A binder for this site on kinesin light chain, from leotiomyceta, has to cover a mostly helical surface where leucines and valines lie among histidines, arginines and glutamates. The chemical problem is to bury the greasy side chains while leaving the polar ones either a partner or access to water.

The target sequence is: MANLASTYRNQGRWKEAEELEVKVVETSRTVLGAEHPSTLTSMANLAVTYFGQERWAEAEELQIQAVAGYKKFYGVHHPDTHTVISTLAHIRHMRGQETLTNLVQEE

The starting minibinder, with 87 residues and three helices, is: SKLRRVIRQAAKIVLDRSDKAQAAISAAPNQDALKKVLDTEIELAKAAKAQVEKLIADNGVSSKTLDKILARAQKNIDGYKVERSML

Folding the sequences together gives this model.
């Protein structure tokens, strides 16, 4: 399920990836727990899928949760924690760019 | 119109600053570098907001759109601070 979702993401098939990844996240939370590394990874993957769909707010919400978990489990110095923080910054940047572009176009 | 020109200029200031910030953040090779980049980008984002405030004041204009542009500029500052606090 997770491998097929990754293939869909790499192909830009965001909606198909989302359908699988939502199931992976929910299953992982139930079976392994919300703070388990596999659950955190699946949440970060779903955030990337939302990002590919330009659903910035939904991507941001999940990535914030993933960052908090990565910090707690891996610590602030771990390379994977750096990666998820950098991804969060990118999501927020794109959300801001869209907001400003829309404001100018509306005038 | 003057208002429309000021809106475009204000948005460009914030957009261009944000583009440069993202490029610097993406280029940071490690946590220590990222800390320094974010410290710098917080100050540059504050300067960009102040530049927009001065542009508005100098032109004597007001609009809800300019308020939203300033709110976005502040949100960028706050976001970099949150990201910095995570390191």
């Amino acid at each position: 399920m997770a491998n097929l979702a990754s293939t869909y993401r790499n192909q830009g098939r965001w909606k198909e990836a989302e359908e699988l990844e939502v199931k992976v996240v929910e299953t992982s939370r139930t079976v392994l727990g919300a703070e388990h590394p596999s659950t955190l990874t699946s949440m970060a993957n779903l955030a990337v899928t939302y990002f590919g769909q330009e659903r910035w707010a939904e991507a941001e919400e999940l990535q914030i949760q993933a960052v908090a978990g990565y910090k707690k489990f891996y610590g602030v110095h771990h390379p994977d924690t750096h990666t998820v923080i950098s991804t969060l910054a990118h999501i927020r940047h794109m959300r801001g760019q869209e907001t400003l572009t829309n404001l100018v176009q509306e005038e | 119109s003057k208002l429309r020109r000021v809106i475009r200029q204000a948005a460009k200031i914030v957009l261009d600053r944000s583009d440069k910030a993202q490029a610097a953040i993406s280029a940071a090779p490690n946590q220590d570098a990222l800390k320094k980049v974010l410290d710098t980008e917080i100050e540059l984002a504050k300067a960009a907001k102040a530049q927009v405030e001065k542009l508005i004041a100098d032109n004597g204009v007001s609009s809800k759109t300019l308020d939203k542009i300033l709110a976005r500029a502040q949100k960028n500052i706050d976001g970099y601070k949150v990201e910095r606090s995570m390191l």

All structures and binding effects described here are computed, not measured. Each mutant is made from the reference, the best design so far, and compared with it. Mutations are always in the binder.

R4, in helix 1, rests against the target's E107. True or false: the R4->W mutant would outperform the starting design. False, it is predicted to underperform. The tryptophan cannot be placed with confidence, though losing a positive charge beside a glutamate is a plausible cost.

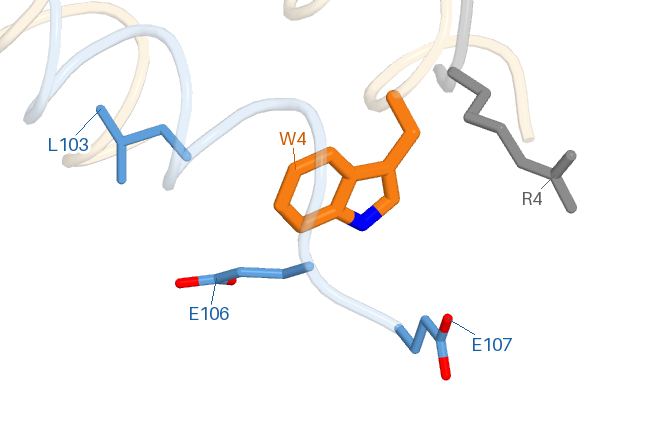
R4->W is shown near target L103, E106 and E107, with the old side chain gray, the new one orange and target residues blue. Each close-up shows one of several predicted models, with close polar atoms joined by dashes; the text goes by what most predictions agree on, which may be fewer bonds.

E83, in helix 3, touches target A89 and forms a salt bridge with R92. What happens to affinity when E83->L is introduced? Predicted affinity rises, and this mutant becomes the reference. Leucine lies against target L88 and A89, suggesting that nonpolar burial here outweighs the salt bridge. Binder A28 and M86 also gain backbone hydrogen bonds to target H82 and K71, respectively, while M86 leaves target I85.

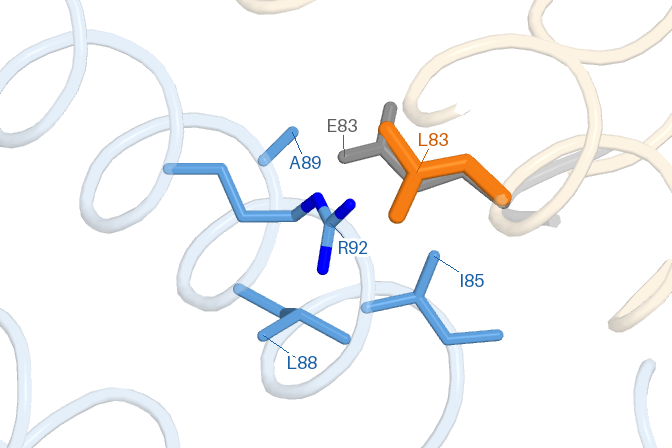
E83->L is shown with target I85, L88, A89 and R92.

Q22, in helix 1, lies against target H90 and H93, while T65, in helix 3, touches target L103 and hydrogen-bonds to E107. How do Q22->Y and T65->D together alter recognition? Modelled recognition worsens sharply. Tyrosine adds a hydrogen bond to target H90, but aspartate loses E107 and sits near the like-charged target E106. Binder S18 also loses its bond to target H93. Either bulk or repulsion could be responsible.

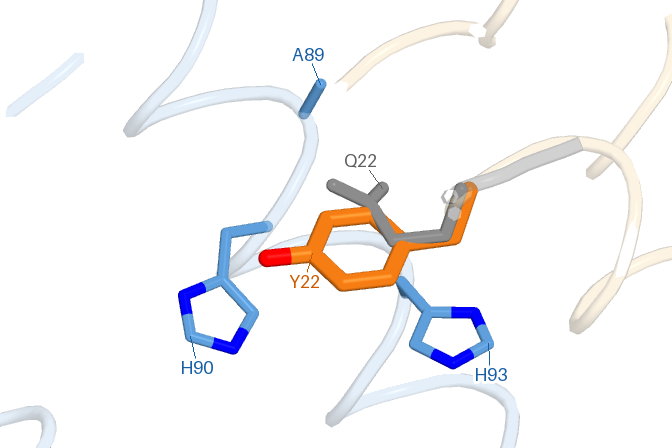
Q22->Y is shown with target A89, H90 and H93.

D19, in helix 1, hydrogen-bonds to target H93 and Q97. Does D19->F give the target a stronger partner? No, the prediction is an equivalent one. The ring leans on the same residues, so packing may offset the lost bonds.

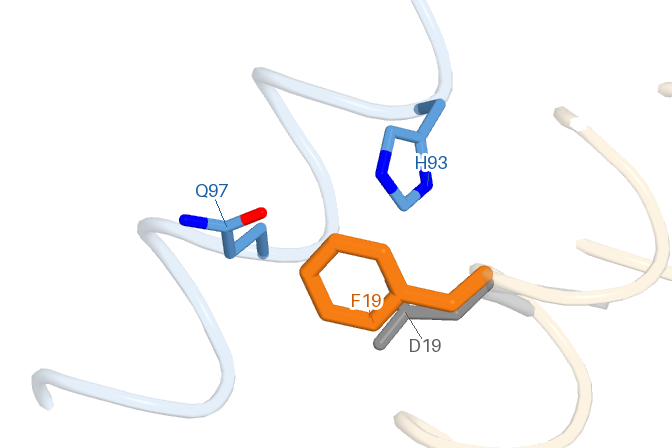
D19->F is shown with target H93 and Q97.

R8, in helix 1, only grazes target V104. Is binding preserved in the R8->S mutant? Yes, predicted binding is essentially preserved. Serine makes no lasting contact, and there is probably little to lose here.

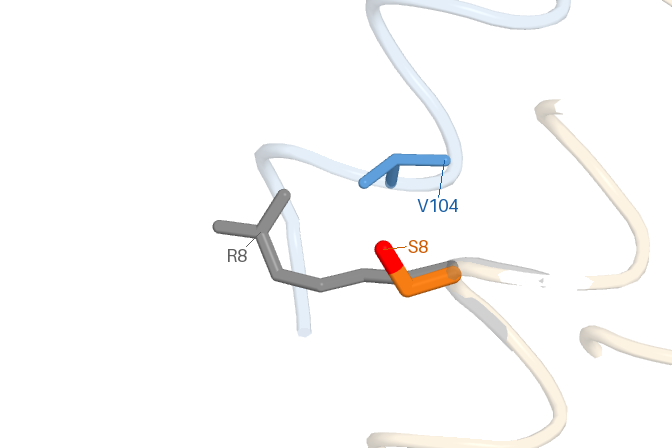
R8->S is shown with target V104.

Binder Q22 sits against target H90 and H93. True or false: Q22->H would outperform the reference. False, it is expected to underperform. Histidine keeps both neighbours and adds a hydrogen bond to H90, so the contacts do not explain the loss.

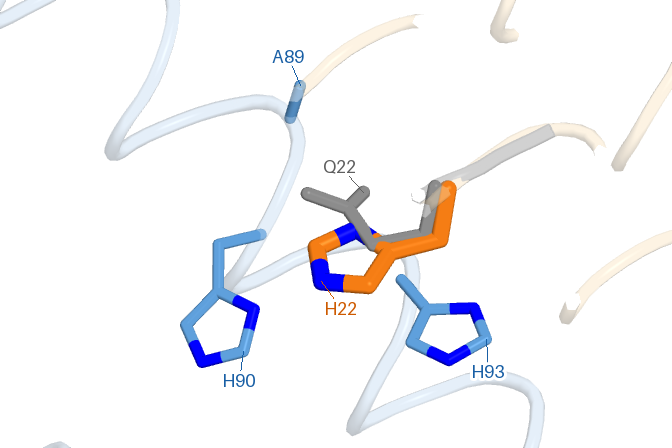
Q22->H is shown with target A89, H90 and H93.

Binder T65 touches target L103 and E107, hydrogen-bonding to the latter. What happens to affinity with T65->V? Computed affinity holds steady. Valine, similar in shape but without the hydroxyl, touches both residues, which suggests that the hydrogen bond is dispensable.

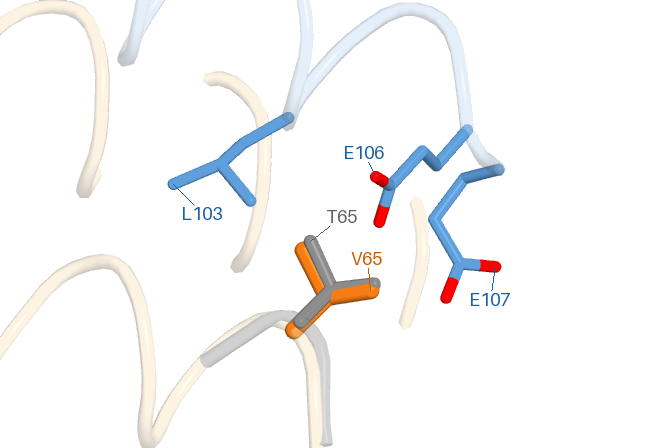
T65->V is shown with target L103, E106 and E107.

L87, at the binder's tail, contacts target I85. How does L87->K alter recognition? Predicted recognition is unchanged. Lysine merely brushes target K71 and V76. Binder M86 gives up target L88 and its bond to K71 but takes over I85, while binder Q31 gains a hydrogen bond to target H82, so the shifts may cancel.

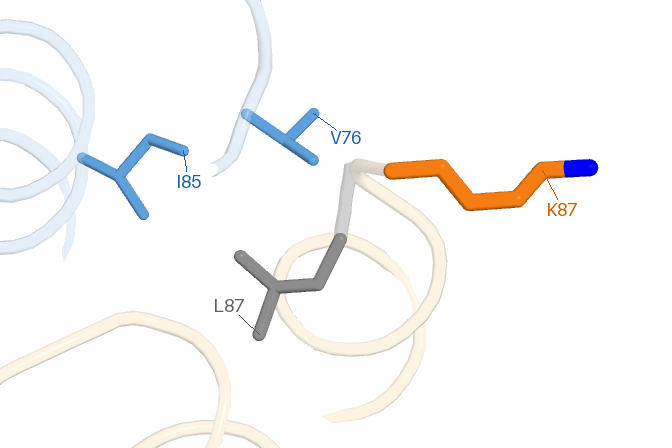
L87->K is shown with target V76 and I85.

In helix 1, L15 rests on target Q97 and L100, and D19 bonds to target H93 and Q97. Do L15->I and D19->I make a stronger partner? No, they are modelled as making an equivalent one. I15 keeps target L100, while I19 hardly reaches H93 and Q97. The aspartate's hydrogen bonds again appear inessential.

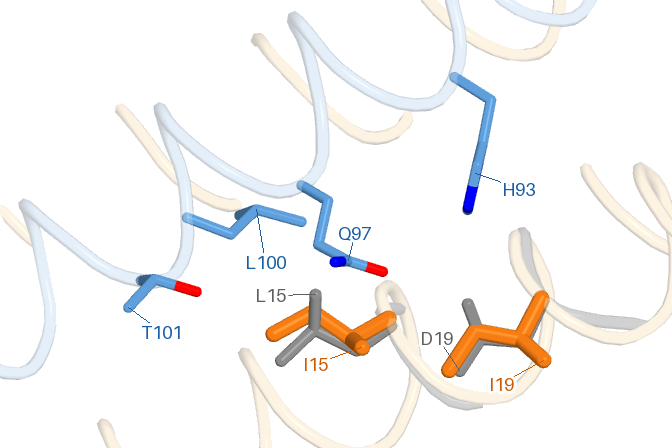
L15->I and D19->I are shown with target H93, Q97, L100 and T101.

Binder Q22 meets target H90 and H93, and binder L83 covers target L88 and A89. Is binding preserved with Q22->M and L83->V? No, predicted binding is greatly reduced. Methionine retains both histidines, but the shorter valine misses L88, and binder A28 loses its backbone bond to target H82. Poorer packing at position 83 is a plausible cause, although losing the glutamine may also matter.

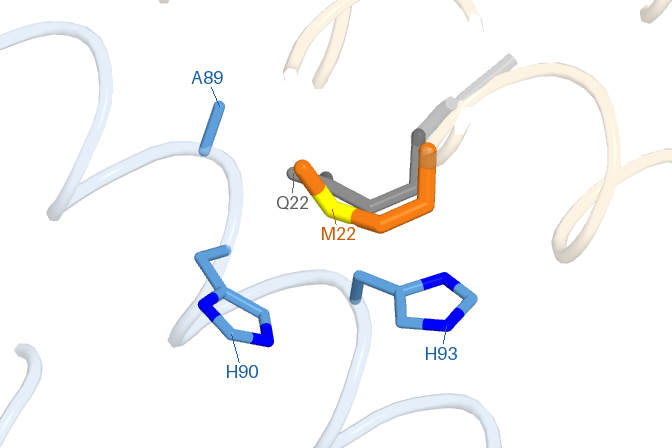
Q22->M is shown with target A89, H90 and H93.

Q31, in helix 2, touches target V76 and H82 and hydrogen-bonds to the backbone of V76, in a loop. True or false: Q31->G would outperform the reference. False, the two are predicted to tie. Glycine makes a backbone hydrogen bond to target H82, perhaps compensating for the missing side chain.

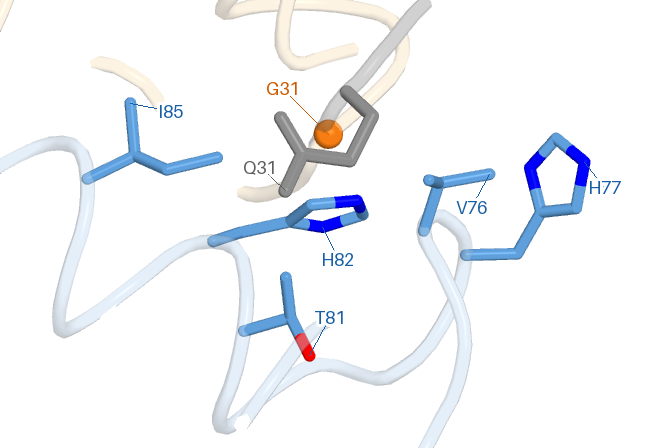
Q31->G is shown with target V76, H77, T81, H82 and I85.

The reference therefore still has Q31 against target V76 and H82. What happens to affinity with Q31->S? Predicted affinity rises, and the mutation joins E83->L in the reference. Serine keeps the hydrogen bond to the V76 backbone without glutamine's packing. It may pay less to hold that bond than the long, flexible glutamine does, whereas glycine has no side chain to offer.

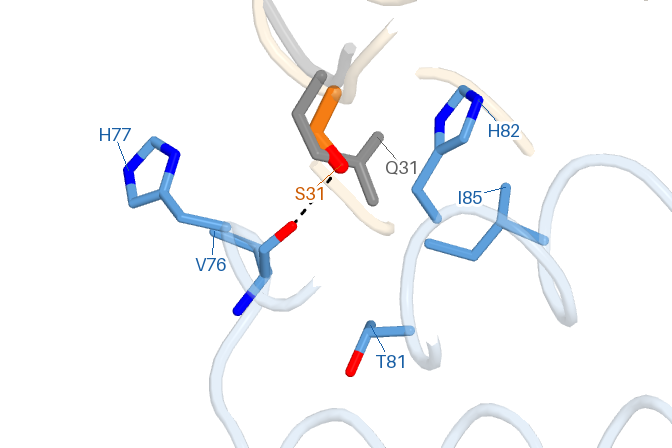
Q31->S is shown with target V76, H77, T81, H82 and I85.

Binder L15 contacts target Q97 and L100, and binder S31 bonds to the backbone of target V76. How do L15->N and S31->N alter recognition? Computed recognition stays about the same. N15 trades its packing for a hydrogen bond to Q97, while N31 keeps the V76 bond and both touches and bonds to target H82. Both mutations may be neutral, or their effects may cancel.

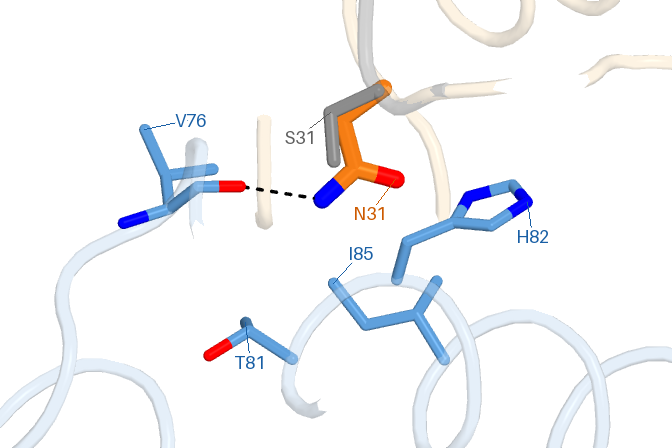
S31->N is shown with target V76, T81, H82 and I85.

In helix 3, R72 lies on target G96 and L100, while V82 has no persistent target contact. Do R72->V and V82->D give the target a stronger partner? Yes, a stronger one is predicted, and both mutations enter the reference. V72 sits against target T99 and L100, and D82 forms a salt bridge with target R92. Either could account for the gain, which comes even though binder K75 now lies near the like-charged target R95 and binder D19 loses its bond to target Q97.

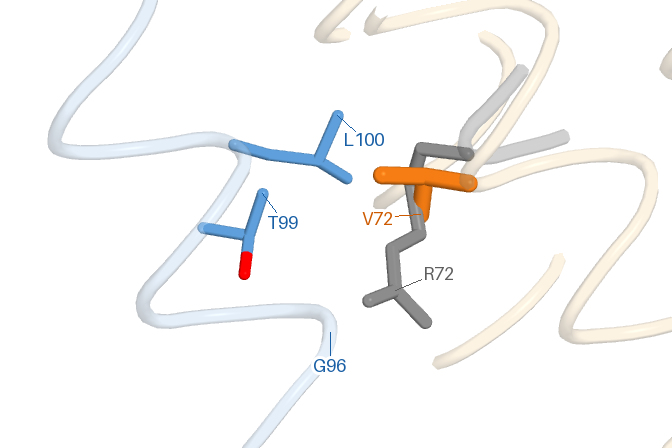
R72->V is shown with target G96, T99 and L100.

Binder D82 now pairs with target R92. Is binding preserved in the D82->N mutant? Yes, modelled binding is essentially preserved. Asparagine hydrogen-bonds to the same arginine, suggesting that a full negative charge is unnecessary.

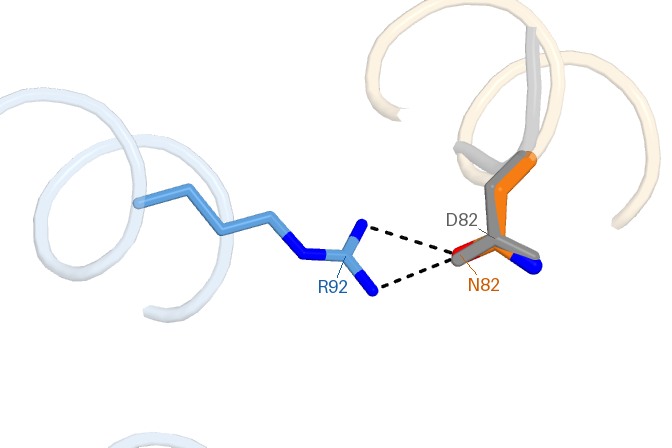
D82->N is shown with target R92.

I69, in helix 3, presses on target L100. True or false: I69->N would outperform the reference. False, a tie is expected. Asparagine only skims target L100 and L103, but other binder residues, including V14, L15 and V72, may cover L100 well enough.

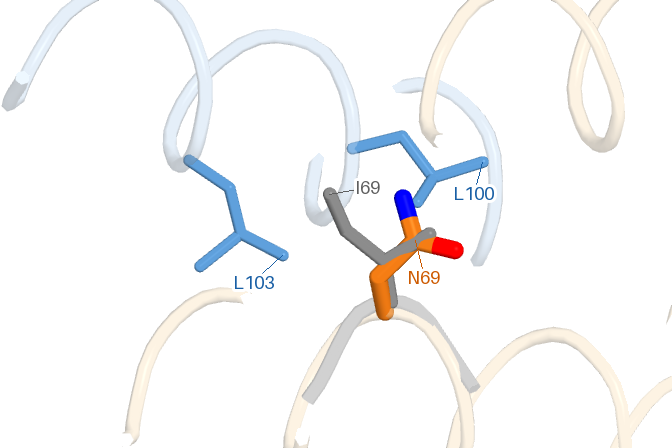
I69->N is shown with target L100 and L103.

What happens to affinity when D82->E lengthens the side chain that forms the salt bridge with target R92? Predicted affinity holds steady. Glutamate keeps the bridge, probably because the flexible arginine accommodates either length.

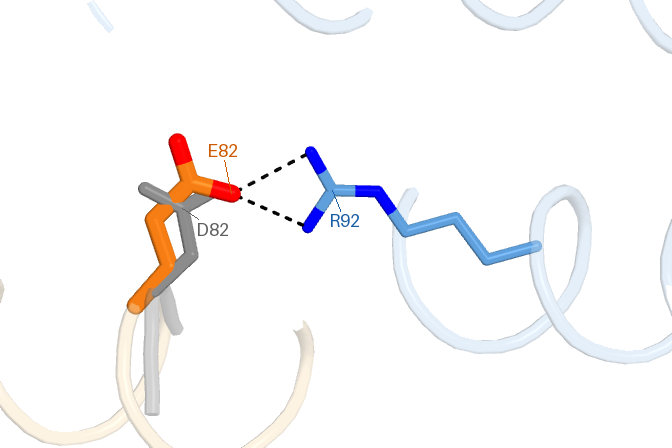
D82->E is shown with target R92.

The best design carries Q31->S, R72->V, V82->D and E83->L. It is predicted to bind far better than the start, and its interface is modelled with confidence.

Its sequence is: SKLRRVIRQAAKIVLDRSDKAQAAISAAPNSDALKKVLDTEIELAKAAKAQVEKLIADNGVSSKTLDKILAVAQKNIDGYKDLRSML

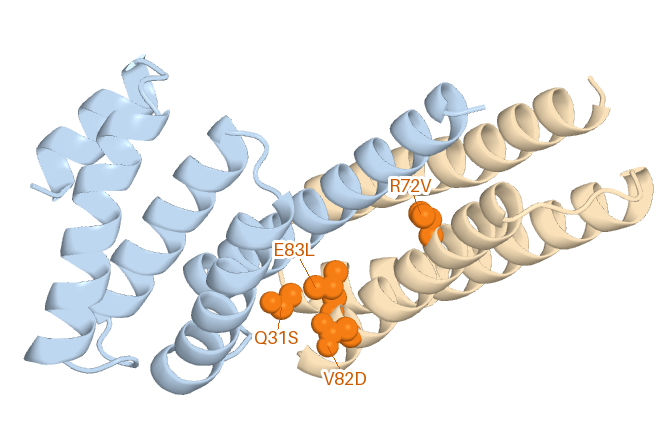
The final complex is shown with the target pale blue, the binder pale orange and the side chains that differ from the start as orange spheres.

Against this target, the predictions favor a leucine at binder position 83, long enough to reach target L88 as well as A89, and a serine at position 31, bonded to the backbone of target V76. They favor keeping the binder's R4 beside target E107 and its Q22 against target H90 and H93. They also favor valine at position 72, on target T99 and L100, combined with a polar partner for target R92 at position 82, where aspartate, glutamate and asparagine serve about equally. How the benefit divides between those two positions is unresolved.

Binder positions 8, 15, 19, 69 and 87 tolerate the replacements tried, and position 65 accepts valine. The predictions argue against tryptophan at 4 and histidine at 22, and most strongly against the pairs Q22->Y with T65->D and Q22->M with L83->V. An added hydrogen bond is, by itself, no assurance of better predicted binding at this site.